The target was a bacterial DUF3244 domain-containing protein.

Target sequence: MKIQKMKNLNLRMALLAMLLSGLSMQSIYAFSEATKNLPLNGRWESNTSRSLSPTPTASYDSQSIYIENPSPNCDITITVTSSTGEEVYRQTFSESQTAYMVIQTGNLPSGQYTLQMTNNQGDYLTGIFKI

Starting minibinder sequence: MTLYAFAKPESEDRVTLTFFSEKNGNTNLLETLDVPSEEALLAIARKVKEVGVDEVNVLLGGTRYSLRFPFQ

Computed backbone of the complex, before any changes:
Amino acid sequence: MKIQKMKNLNLRMALLAMLLSGLSMQSIYAFSEATKNLPLNGRWESNTSRSLSPTPTASYDSQSIYIENPSPNCDITITVTSSTGEEVYRQTFSESQTAYMVIQTGNLPSGQYTLQMTNNQGDYLTGIFKI
Amino acid sequence: MTLYAFAKPESEDRVTLTFFSEKNGNTNLLETLDVPSEEALLAIARKVKEVGVDEVNVLLGGTRYSLRFPFQ
């Protein structure tokens, strides 16, 4: 291994190499899983004083759904519903917790699910994912 | 509890790290840092040690990186 060359490189490049590879290092274990986009559709207009503000986005992998909310301004309720219509997850996140939300799904059976996000202002987003 | 870091490159040289924890289905924002990209791994390792866990899930682009740090 050409460690000497990496010591002279920008540390950012070394960080990316470690983060991308999932390598087991002598001192650090690292592995990775690609996330898939979870497209969200609906109406999210909690800040509409001008054109659309950034709305929440979602992604997922084998373990969880990851939600980024660029404009925390209210409580958000998250539900996950199975293909048979059974609710398998429900949680209300207080406004201060809504910038980033993680919904663990690793214990759910394989299948298709619907993610729904709602707030107390009548906004909603939905998306379908398959695990 | 599980520790997460959302890493958002702001420029070629800067990254925003947002640390949050998940416990019993609840997510709690811990801290947001804007650091030089070359210091990001150190900042992550420091947060892992501060929180008292040995693992962090770094969300960067379209990938989750699971990093486990050795300690005693």

All structures and binding outcomes described here were computed, and none was measured experimentally.

The first variant combined F6R, L60I, R64H and L67F. In the starting binder, the initial reference, F6 lay against target E68 and Y100, L60 had no steady contact, and L67 touched target A30. R64, on strand 5, formed salt bridges with target E33 and D61. The variant was predicted to bind less tightly than the reference. The pose shifted, and H64 hydrogen-bonded to target D61 and Y66 but formed no salt bridges. That loss may have outweighed a salt bridge from R6 to target E68 and new hydrophobic contacts by I60 and F67.

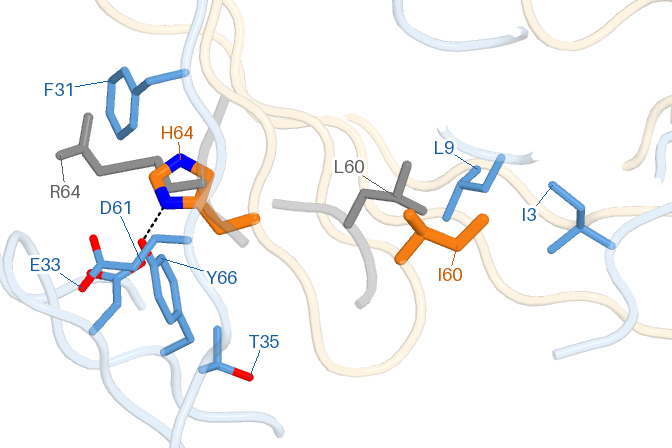
R64H and L60I are shown with target L9, E33, D61 and Y66 (old side chains gray, new ones orange, target residues blue). The close-ups each come from a single predicted structure, whose polar contacts are dashed; the text counts only contacts that most of the models share.

Y65I replaced a strand 5 tyrosine that rested against target L19 and S32. With this mutation, the modeled binder appeared to bind about as tightly, and the reference was kept. I65 touched target L15 instead, suggesting that the aromatic ring was dispensable.

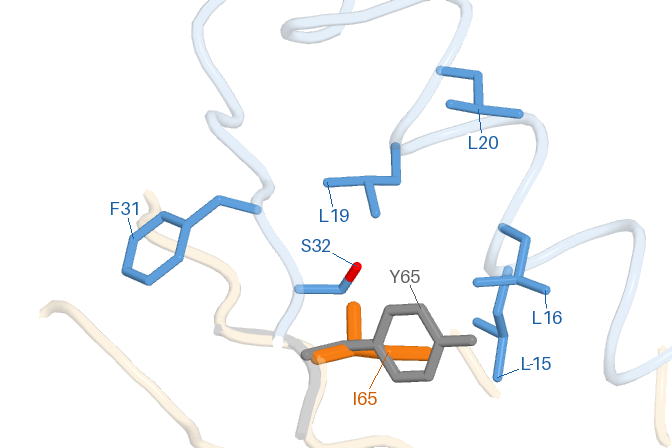
Y65I is shown beside target L15, L19 and S32.

The next variant carried E22K, L29F, S37E and R64L. Binder E22, on strand 2, had hydrogen-bonded to target Q104, and R64 had paired with the target's acidic residues, whereas L29 and S37 lacked steady contacts. The computed interface was plausibly far less stable. The binder could not be placed reliably, so no new contacts could be read, but removing the arginine's charge was a likely contributor.

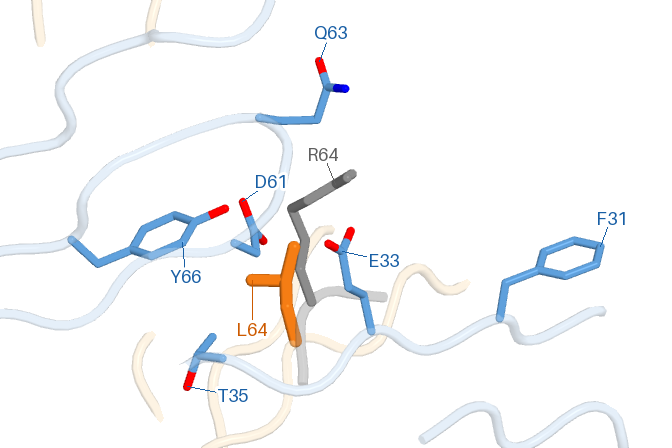
R64L is shown with target E33, D61 and Y66.

R64W alone exchanged the salt-bridging arginine, which also hydrogen-bonded to target Y66, for a bulky aromatic residue. When it was modeled, the complex was strongly destabilized. No dependable binding arrangement emerged, probably because a neutral indole could not replace a positive group between target E33 and D61.

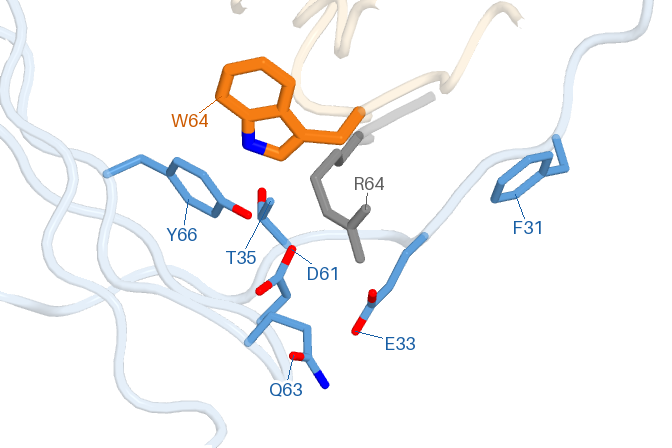
R64W is drawn among target E33, D61, Q63 and Y66.

V15I and T18I on strand 2 were combined with L60Y on strand 4. Of the original residues, only T18 steadily touched the target, at Y100. Compared with the reference, this binder showed a gain in predicted affinity, and it became the new reference. I18 stayed against target Y100, I15 and Y60 made no steady contacts, and binder F71 reached target L23 in a shifted pose. Isoleucine may have suited the tyrosine ring better than polar threonine.

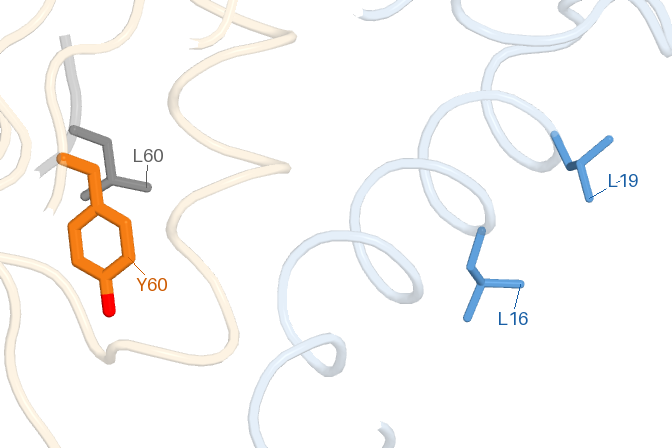
L60Y is shown with target L16 and L19.

I18T reverted only the isoleucine lying against target Y100. This variant was predicted to bind less tightly than the reference. T18 still met the ring, but hydrogen bonds from binder Y4 to target Q104 and from binder T27 to target Q97 disappeared. The reversion isolated a benefit of I18, probably its larger nonpolar surface.

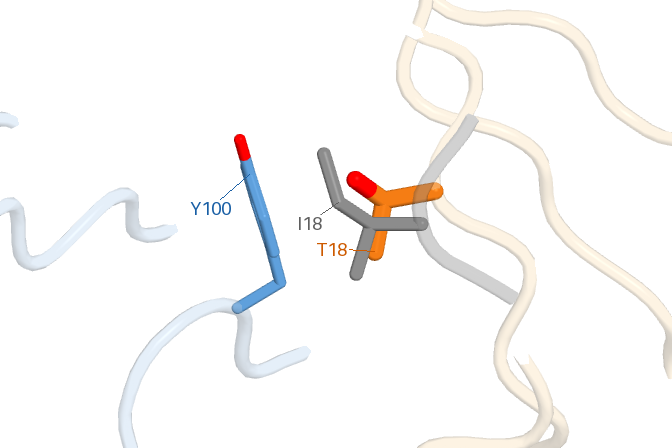
I18T is shown beside target Y100.

T2K, I18V, T27I and L42A were introduced together. Binder T2 had grazed target Q104, I18 had met target Y100, and helical L42 had touched target A17. T27, on strand 3, had contacted target M101 and hydrogen-bonded to the backbone of target V102. With these mutations, the modeled binder appeared to bind less tightly. The pose shifted, I27 traded those interactions for packing against target F93 and Q97, and A42 lost contact. The smaller V18 may also have covered target Y100 less well, although the effects could not be separated.

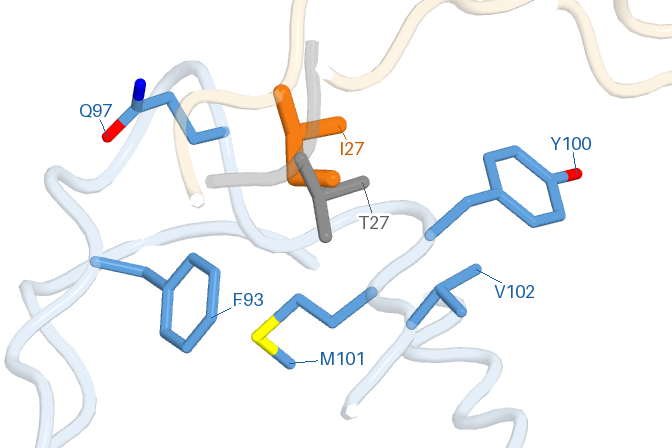
T27I is drawn with target F93, Q97, M101 and V102.

E22Q, N28D and R68S altered binder residues that had, respectively, hydrogen-bonded to target Q104, hydrogen-bonded to target Q97 and lain along target Y29. The resulting interface was plausibly less stable in the prediction. Q22 kept its bond and added contacts with target V102, but D28 disengaged and S68 retained only backbone pairing with target Y29. Those losses, with loosened contacts at binder T27, probably outweighed the additions.

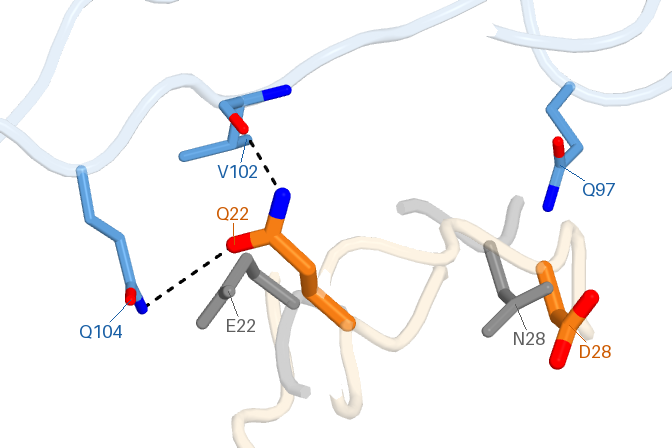
E22Q and N28D are shown with target Q97, V102 and Q104.

Another variant joined T2I, I15V, S21E and T27I. Binder T2 had only brushed target Q104, I15 and S21 had no steady partners, and T27 had engaged target Q97, M101 and V102. When this set was modeled, the complex was greatly destabilized. I27 settled against target F93 and V102 without threonine's bond to the target backbone. Binder Y4, F20 and E22 lost interactions with target Y66, V102 and Q104, respectively, suggesting a wider disturbance not traceable to one mutation.

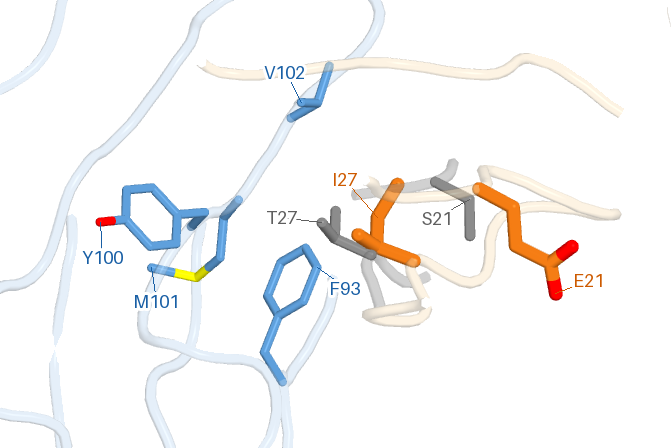
T27I and S21E are shown with target F93, Y100, M101 and V102.

L41I changed a helix residue that touched target L11 and A14. Relative to the reference, the binder showed essentially no change in predicted affinity, and the mutation was not retained. I41 met target M18 instead, apparently exchanging one hydrophobic contact patch for a comparable one.

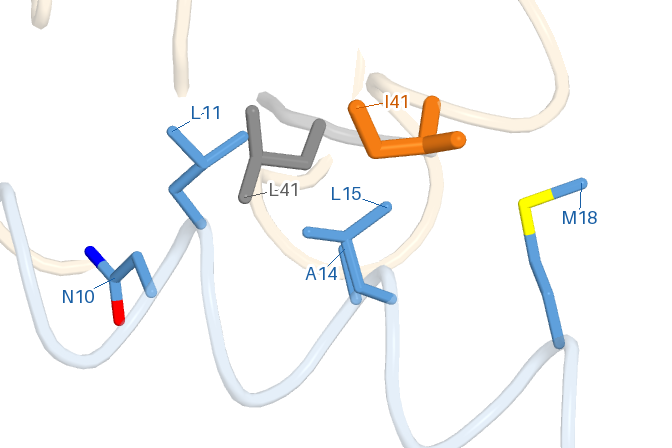
L41I is drawn with target L11, A14 and M18.

K8Y, E22S and E38R came next. Binder K8, on strand 1, had formed a salt bridge with target E68, E22 had bonded to target Q104, and helical E38 had skimmed target N10. The variant was expected to bind less tightly than the reference. Y8 hydrogen-bonded to target E68 and leaned on target Y100, while S22 scarcely reached target Q104 and R38 had no steady partner. The added packing probably did not repay the lost charge pair and the shortened side chain at position 22.

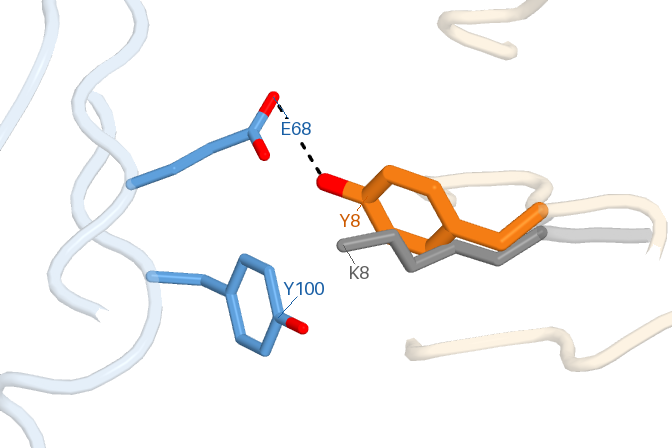
K8Y is shown with target E68 and Y100.

E38K, L59Y and Y65R replaced binder residues that had, in turn, grazed target N10, rested on target Y66 and contacted target S32. With these mutations, the binder appeared to bind far less tightly in the model. Y59 added contacts with target T35 and S59, but K38 made no steady ones and R65 only brushed target F31 and S32. Hydrogen bonds to target Q104 and Q91 were lost elsewhere and may have contributed, though the contacts did not clearly explain so large a drop.

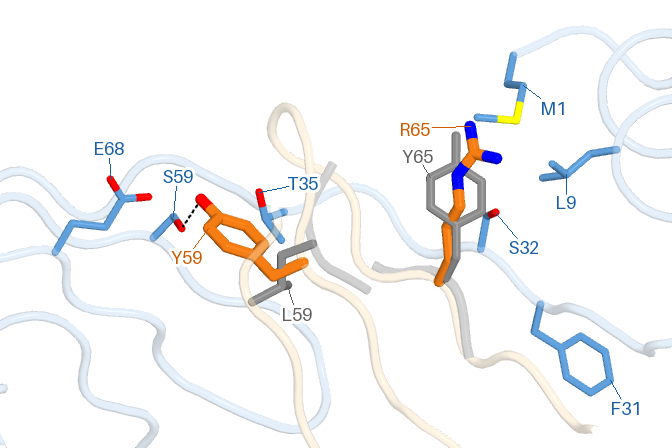
Y65R and L59Y are drawn with target F31, S32, T35 and S59.

T27F alone replaced the threonine that touched target M101 and bonded to the backbone of target V102. The computed interface after this mutation was plausibly less stable. F27 lay against target F93 and V102 but could not supply the hydroxyl's bond, and binder E22 and N26 lost hydrogen bonds to target Q104 and Q91. The large ring may have displaced its neighbors.

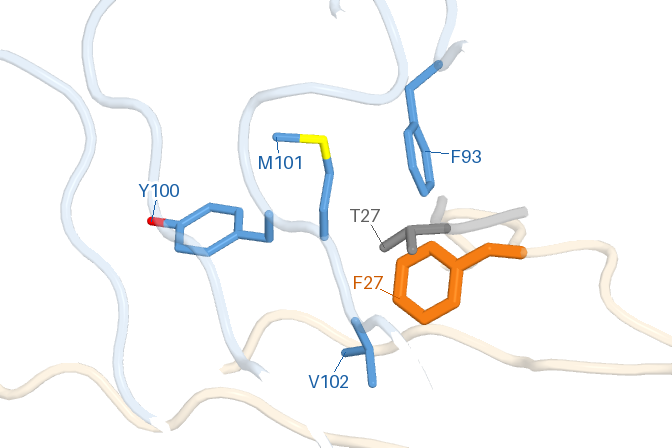
T27F is shown among target F93, Y100, M101 and V102.

R64Y substituted tyrosine for the arginine that bridged target E33 and D61 and also contacted target Q63 and Y66. When it was modeled, the complex was severely destabilized. As with tryptophan, no reliable pose was found, suggesting that even a hydrogen-bonding ring could not stand in for the positive charge.

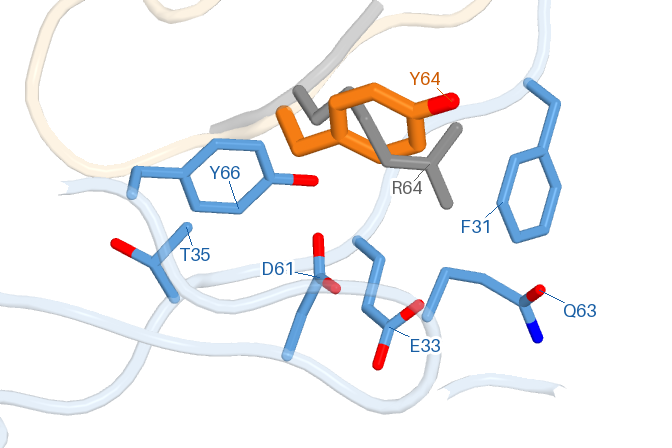
R64Y is shown with target E33, D61, Q63 and Y66.

Y4E, S37T and L67R were made together. Binder Y4, on strand 1, had covered target Y66 and V102 and bonded to target Q104, S37 had skimmed target N10, and L67 had sat against target A30. Against the reference, this binder showed a loss of predicted affinity. In a shifted pose, E4 kept only the hydrogen bond, while T37 and R67 made glancing contacts. Placing charges at formerly hydrophobic contacts was the likely cost.

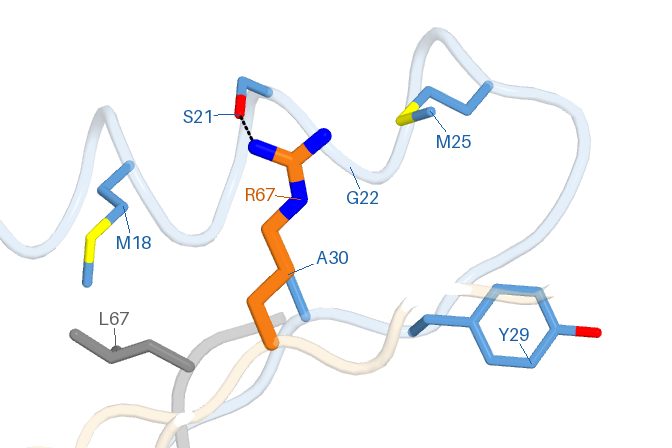
L67R is drawn with target S21, G22, Y29 and A30.

P70E replaced a strand 5 proline that only lightly touched target L23, S27 and I28. The variant was predicted to bind more tightly and became the reference. E70 formed backbone hydrogen bonds with target Q26 and S27, bonded further to target S27 and lay against target Y29. Proline lacks a backbone NH, so its removal probably let the strand pairing extend, and the glutamate's charge may have mattered less.

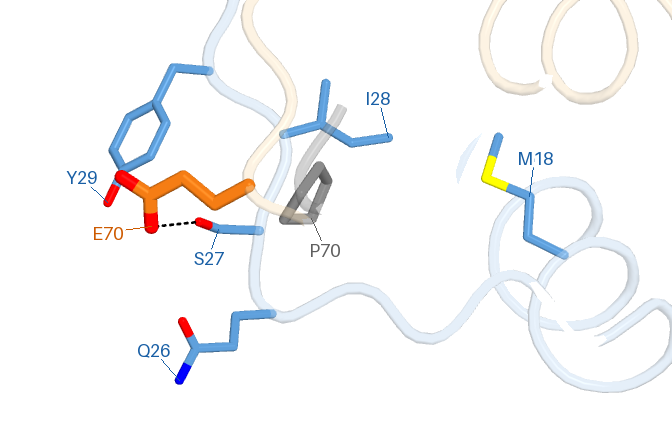
P70E is shown with target Q26, S27, I28 and Y29.

F20I, T27I, S37V and G61E were then combined. Binder F20 had touched target Y100 and V102, T27 had engaged target M101 and the V102 backbone, and S37 and G61 had no steady contacts. With these mutations, the modeled binder appeared to bind more tightly, and all were kept. I20 contacted only target Y100, I27 met target F93 and V102 with a backbone bond to target Q97, and V37 and E61 had no steady partners. Binder F6 gained contacts with target Y66 and V102, and binder T2 bonded to target Q104. Since T27I had also appeared in poorer variants, its value may have depended on context, perhaps on room left by the smaller I20.

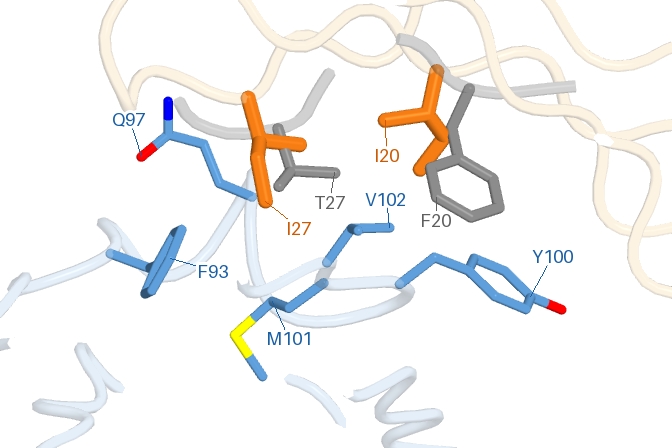
T27I and F20I are drawn with target F93, Q97, Y100 and V102.

This last variant was the best overall and was predicted to bind far more tightly than the starting design. It carried V15I, T18I, F20I, T27I, S37V, L60Y, G61E and P70E.

Final sequence: MTLYAFAKPESEDRITLIFISEKNGNINLLETLDVPVEEALLAIARKVKEVGVDEVNVLYEGTRYSLRFEFQ

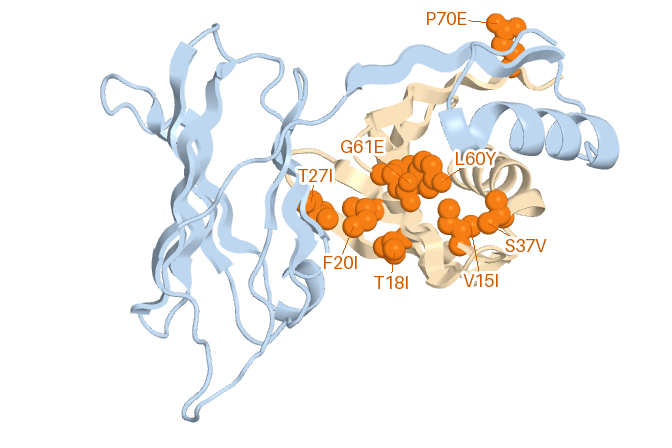
The whole final complex is shown with the target pale blue, the binder pale orange and side chains differing from the start as orange spheres.

Overall, the predictions favored a binder whose strand 5 paired backbone to backbone with the target from Q26 to E33, with a residue able to extend that pairing, such as glutamate, in place of proline at position 70. They most clearly favored arginine at binder position 64, facing target E33 and D61, as every variant replacing it fared worse. They also favored aromatic or aliphatic side chains at binder positions 4, 6, 18, 20 and 59 over target Y66, Y100 and V102, with isoleucine preferred to threonine at 18. At binder position 27, threonine or, in suitable company, isoleucine was accommodated, whereas phenylalanine was disfavored.

Evidence from combined mutations, which was less certain, supported keeping binder K8 opposite target E68, binder E22 opposite target Q104 and binder R68 along target Y29, and avoiding charged residues at binder positions 4, 65 and 67. Isoleucine was tolerated at binder positions 41 and 65 without predicted gain.